# Fitting a nanobody to tRNA-specific adenosine deaminase

A tyrosine on a helix offers a broad aromatic surface at this site on the tRNA-specific adenosine deaminase from Moraxellaceae. The starting nanobody lays its CDR2 loop and part of its framework along that helix, while CDR3 reaches a neighbouring strand. All structures and binding changes here are computed predictions, not laboratory measurements.

Target sequence: MNSPLSFSALDTSFMQIALACAKYGAKLGEVPVGAVLVYQNNIIATGYNQPILSKNATSHAEMVAIWHACQHFNNYRLPQGCELFVTLEPCTMCLGAMIHARVSRLVFATAEPRAGMLISQQNFATKNFYNHTLQVEHGLLANNSRELLQDFFRQKRLTQKENRQQKAKS

Starting nanobody: EVQLVESGGGLVQPGRSLTLSCAASGFTIDDYIMGWYRQAPGKQRELVAAILRDATVYADSVKGRFTISRDNAKNSIYLQMNSLRPEDTALYYCAALDRLGVFSSYWGQGTQVTVSS

Modelled complex:
Amino acid sequence: MNSPLSFSALDTSFMQIALACAKYGAKLGEVPVGAVLVYQNNIIATGYNQPILSKNATSHAEMVAIWHACQHFNNYRLPQGCELFVTLEPCTMCLGAMIHARVSRLVFATAEPRAGMLISQQNFATKNFYNHTLQVEHGLLANNSRELLQDFFRQKRLTQKENRQQKAKS
Amino acid sequence: EVQLVESGGGLVQPGRSLTLSCAASGFTIDDYIMGWYRQAPGKQRELVAAILRDATVYADSVKGRFTISRDNAKNSIYLQMNSLRPEDTALYYCAALDRLGVFSSYWGQGTQVTVSS
Repeated sequence: MNSPLSFSALDTSFMQIALACAKYGAKLGEVPVGAVLVYQNNIIATGYNQPILSKNATSHAEMVAIWHACQHFNNYRLPQGCELFVTLEPCTMCLGAMIHARVSRLVFATAEPRAGMLISQQNFATKNFYNHTLQVEHGLLANNSRELLQDFFRQKRLTQKENRQQKAKS
Repeated sequence: EVQLVESGGGLVQPGRSLTLSCAASGFTIDDYIMGWYRQAPGKQRELVAAILRDATVYADSVKGRFTISRDNAKNSIYLQMNSLRPEDTALYYCAALDRLGVFSSYWGQGTQVTVSS
């Protein structure tokens, strides 16, 4: 079910790059979320989740990608037609950032049932509170993203179990 | 001067293998997202495989048949293409994308791969 009829080969390529960013973050110990910001079919900026490394709780993949893209355009708003590809359903903070930066289209891979604000919780993007309309699509490479997250948390649990066992033996 | 130079393309029969190479000069590939793209006539360019350090991703159409790798000492990436099919026929490009928050992208000239009886 990861070949939706509405997604182009370019869309799939962009989400694959977001997954590469997520995988890289996982190797550094971050929860694996990746983001790619695109304008006129060109990658403008990428991001991976990095709150631990940056010592900044707001450094989600989307926030990093938006920040770098705005620096690229030398503006706090993005030009009309910017698209953001994210491996995980965005939370309230990141959705707000997309609206303020005027992201035109969001594609996300897998749902975030605890904190997702588009399909898992109330759909915040349709409220039109911020005088901006964001097109939202989802499901592109959803299984790949979900498996990456599941593998990360499985490995984290195994490491924590091993650490407790070693500490008990000393 | 920045360059990406692809090599290893050619005419090959279905079911055979090829290895593509891409040598980079003028920059180091260490922190770039390195990728192989392909474009068949009349089609959009598509990602075949990408590598960021040791993290790899593949297009579904090539997964299990193609392997991307890197050699930092040679400043190069490779694409091992096994079990080639006629639909793999395309111009293959090496790309270096976004240095993790630096707006740089470089593209090679491309190397032709033709899979035909």

Residues are numbered sequentially along each chain, without an antibody numbering scheme. Each variant adds one mutation to the running best, initially the starting nanobody.

## The binder's loops along the helix and strand

A55D puts a carboxylate in CDR2, where the binder's Ala55 rests against target Lys23. Against the running best, the variant loses heavily on predicted affinity. It has no reliable pose, so its contacts are unknown. A nearby lysine evidently does not guarantee that an acid will help.

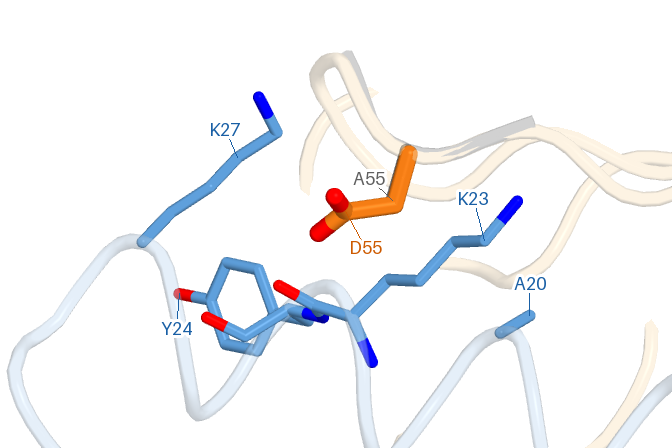
A55D laid onto the earlier pose, with the old side chain gray, the new one orange, and target Ala20, Lys23, Tyr24 and Lys27 blue. Each close-up shows one of several predicted models, with close polar atoms joined by dashes; the text goes by what most predictions agree on, which may be fewer bonds.

T28L changes a CDR1 threonine that makes no consistent target contact. Predicted binding is essentially unchanged, and the mutation is not kept. Leucine also stays clear of the target, which probably explains the tie despite small contact gains elsewhere.

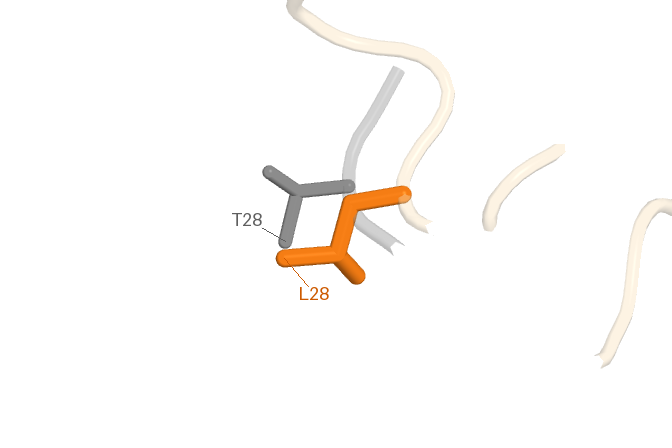
T28L, with no target residue close enough to draw.

L100V shortens a CDR3 leucine that lies against target Tyr24. The modelled interaction is weakened. Valine touches target Tyr24 and Tyr48, but the pose shifts and the binder's Leu47 loses its backbone hydrogen bond to target Ser13. The rearrangement may cost more than the local contact returns.

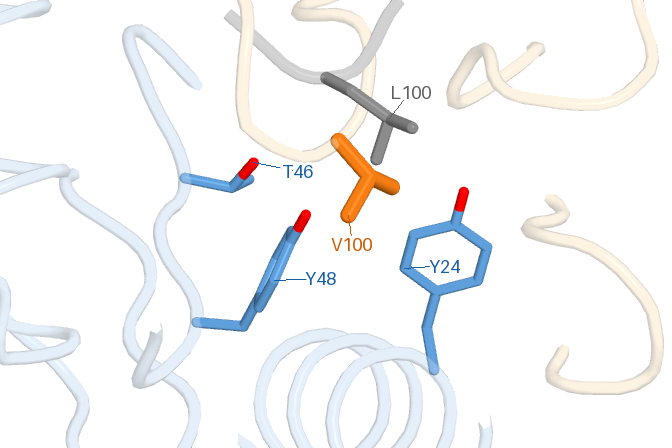
L100V beside target Tyr24, Thr46 and Tyr48.

L97D replaces a CDR3 leucine that grazes target Ile17 and Ile43. Compared with the running best, it produces far looser predicted binding. No dependable pose emerges. Two isoleucines probably offer a carboxylate nothing in exchange for the water it must shed.

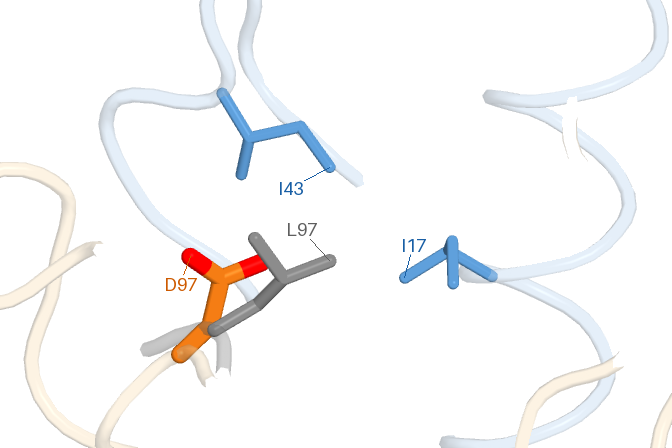
L97D laid onto the earlier pose, beside target Ile17 and Ile43.

G101S adds a small side chain to a CDR3 glycine that brushes target His68. Binding is expected to decrease sharply. The variant cannot be placed with confidence, leaving no contacts to explain the loss.

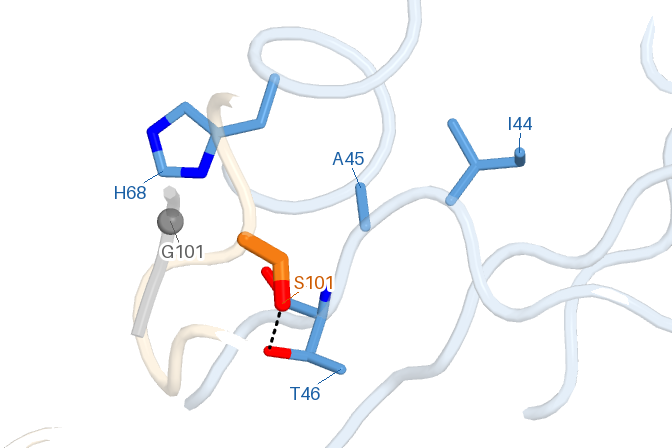
G101S with target Ile44, Ala45, Thr46 and His68.

## Around the target's Tyr24 and its helix

R53G removes a CDR2 arginine side chain that leans on target Tyr24. The variant wins on predicted affinity and becomes the running best. Glycine hardly reaches the ring, but the binder's Ala55 now meets it, and framework Gln44 hydrogen-bonds to the backbone of target Ala9. Both contacts also appear with the neutral T28L, so relief from bulk or charge may be the better explanation.

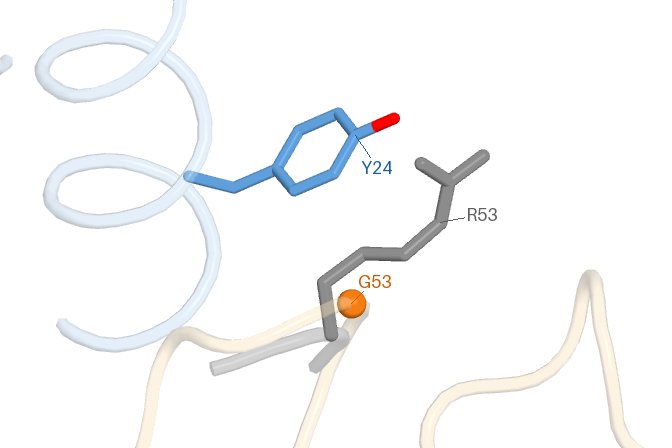
R53G beside target Tyr24.

R99F places an aromatic ring in CDR3, where Arg99 has no consistent target contact. Predicted binding is impaired. Phenylalanine reaches target Cys21 and Tyr24, but the nanobody adopts a different pose, which presumably fits less well overall.

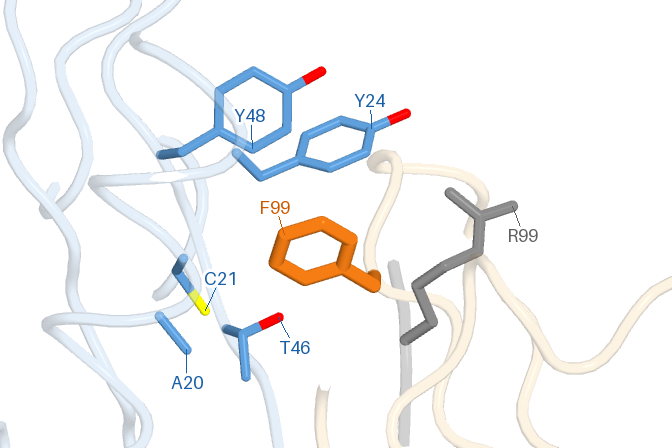
R99F with target Ala20, Cys21, Tyr24, Thr46 and Tyr48.

V57N puts an amide in place of a CDR2 valine nestled among target Gln16, Leu19, Ala20 and Lys23. The computed interaction is greatly weakened. Asparagine hydrogen-bonds to Gln16 and Lys23 and still touches Ala20. Those bonds likely just replace bonds to water, without repaying the lost hydrophobic packing.

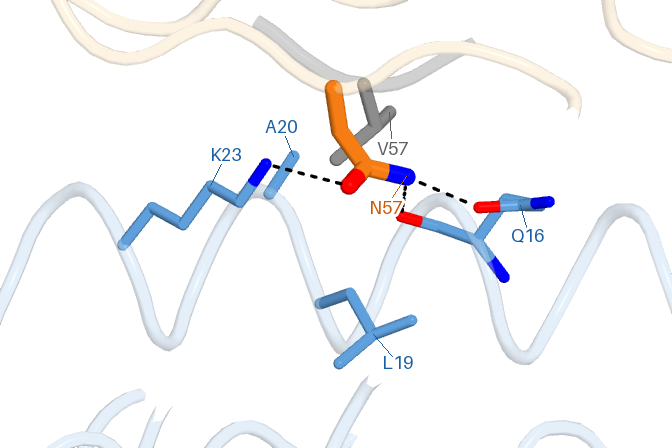
V57N among target Gln16, Leu19, Ala20 and Lys23.

## The strand and the helix face beside it

S105N alters a CDR3 serine that has no lasting contact with the target. It produces much tighter predicted binding and joins R53G in the running best. The new amide hydrogen-bonds to target Asn42. Its extra reach plausibly adds a polar contact without sacrificing any packing.

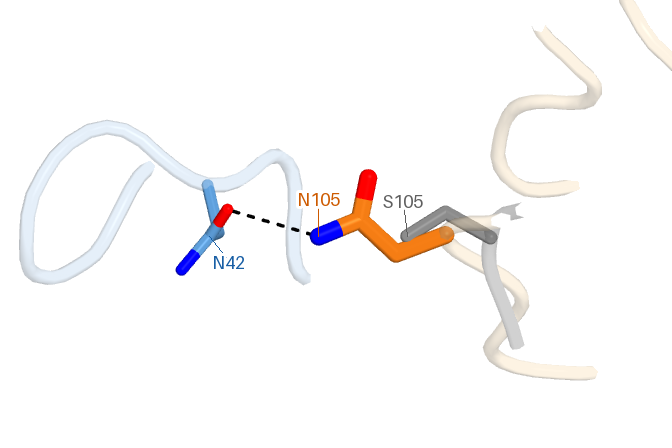
S105N beside target Asn42.

L52D puts a charge where a CDR2 leucine covers target Cys21 and Tyr24. Binding is expected to fall steeply relative to the running best. No reliable pose is found. Aspartate is probably a poor partner for the largely nonpolar surface of that sulfur and ring.

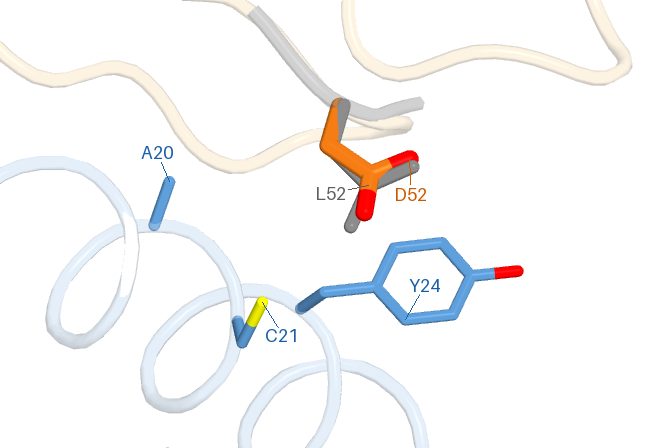
L52D laid onto the earlier pose, beside target Ala20, Cys21 and Tyr24.

D98F replaces a CDR3 aspartate that hydrogen-bonds to both the backbone and side chain of target Thr46. The variant loses on predicted affinity. The ring lies against target Ile43, Ala45 and Thr46, but the hydrogen bonds disappear and the binder's Leu97 leaves Ile43. The added nonpolar surface seems insufficient compensation.

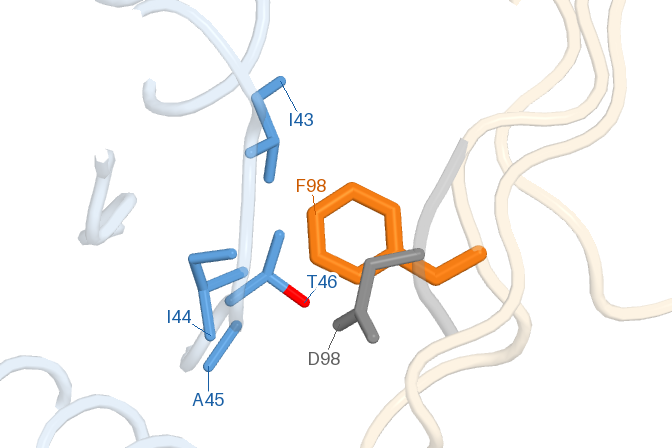
D98F along target Ile43, Ile44, Ala45 and Thr46.

G101E returns to the CDR3 glycine that skims target His68. Predicted binding is about the same, so glycine stays. Glutamate finds no stable partner, although contacts appear elsewhere, including a hydrogen bond from the binder's Asn105 to the backbone of target Ile43. The earlier serine result therefore cannot mean that only glycine fits; the intervening mutations may have changed what the loop tolerates.

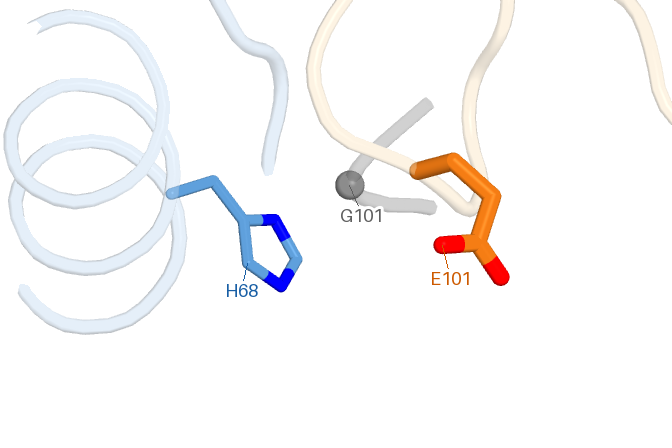
G101E near target His68.

I33E introduces an acid where a CDR1 isoleucine sits against target Ile17 and Thr46. The modelled interaction is severely weakened, and no trustworthy pose remains. Burying a charge against Ile17 is a likely cause.

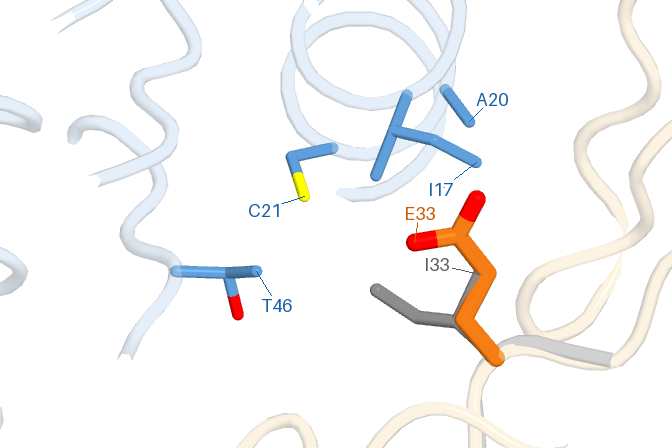
I33E laid onto the earlier pose, with target Ile17, Ala20, Cys21 and Thr46.

## The flanks at target His68 and Tyr24

L100R lengthens the CDR3 leucine, which by now only grazes target Tyr48 and His68. It produces tighter predicted binding and is carried forward. Arginine settles against His68, and the backbones of binder Arg99 and Gly101 hydrogen-bond to those of target Thr46 and Ile44, respectively. Binder Ile33, Leu97 and Phe103 give up some packing, suggesting that backbone pairing with the strand is worth the trade.

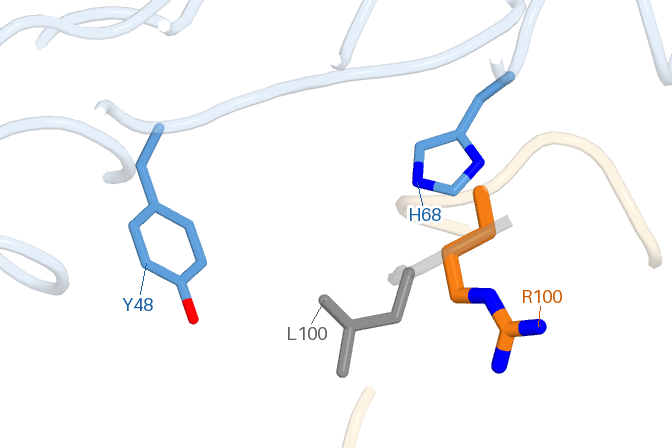
L100R with target Tyr48 and His68.

A55E tries a longer acid at the CDR2 alanine, now tucked against target Lys23, Tyr24 and Lys27. Binding is expected to decrease greatly. The pose shifts, glutamate only brushes target Gln16 and Lys23, and binder Arg99 loses its backbone pairing with target Thr46. Together with A55D, this suggests that the spot suits a small nonpolar group despite the surrounding lysines.

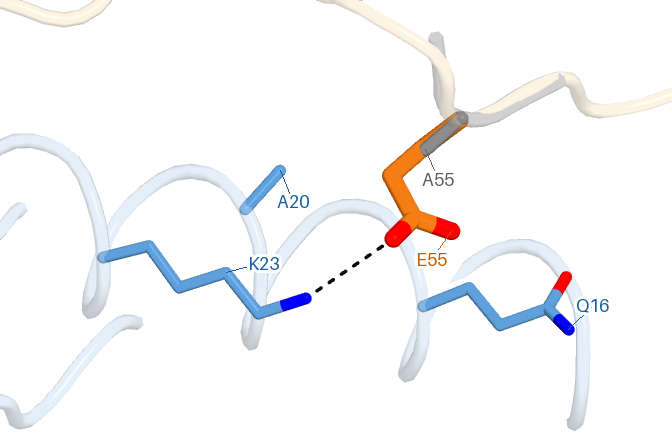
A55E with the old binder laid onto the new pose, beside target Gln16, Ala20 and Lys23.

G53W installs a large ring at the CDR2 glycine, which scarcely meets target Tyr24. Against the running best, the variant loses by a wide margin on predicted affinity. Tryptophan does contact Tyr24, but binder Arg100 leaves target His68. Since glycine also outperforms arginine here, bulk may disturb how the rest of the nanobody sits.

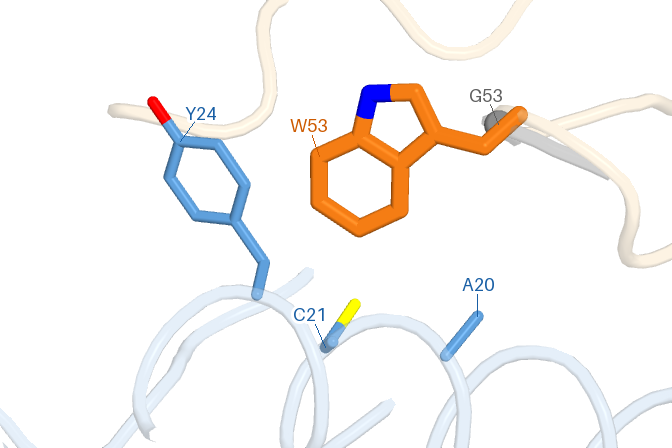
G53W with the old binder laid onto the new pose, beside target Ala20, Cys21 and Tyr24.

## The interface as a whole

The best design overall is R53G+S105N+L100R, with a confidently modelled interface and far better predicted binding than the start.

Final nanobody: EVQLVESGGGLVQPGRSLTLSCAASGFTIDDYIMGWYRQAPGKQRELVAAILGDATVYADSVKGRFTISRDNAKNSIYLQMNSLRPEDTALYYCAALDRRGVFSNYWGQGTQVTVSS

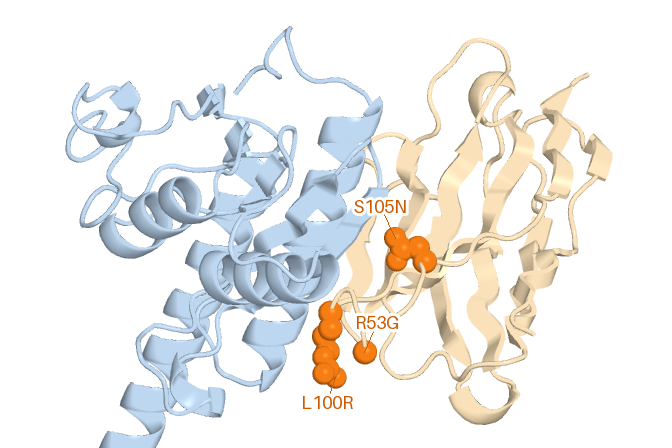
The final complex, with the target pale blue, the binder pale orange, and the side chains that differ from the start as orange spheres.

Along the target helix, the predictions favor nonpolar binder side chains: Ile33 and Leu97 against target Ile17, Leu52 against Cys21 and Tyr24, and Val57 beside Leu19 and Ala20. Near target Tyr24 they favor small residues, namely the binder's Gly53 and Ala55. Backbone hydrogen bonds from binder Leu47, Thr56 and Tyr58 also line this helix, though those positions are untested.

Toward the strand, the predictions favor polar contacts. The binder's Asn105 bonds to the backbone of target Ile43 in the final model, the CDR3 backbone pairs with target Ile44 and Thr46, and the long Arg100 side chain reaches target His68. Aspartate is preferred to phenylalanine at binder position 98, although its Thr46 bonds are not among the final contacts.

The predictions disfavor acids at binder positions 33, 52, 55 and 97, an amide at 57, and large rings at 53 and 99, where a new local contact comes with disruption elsewhere.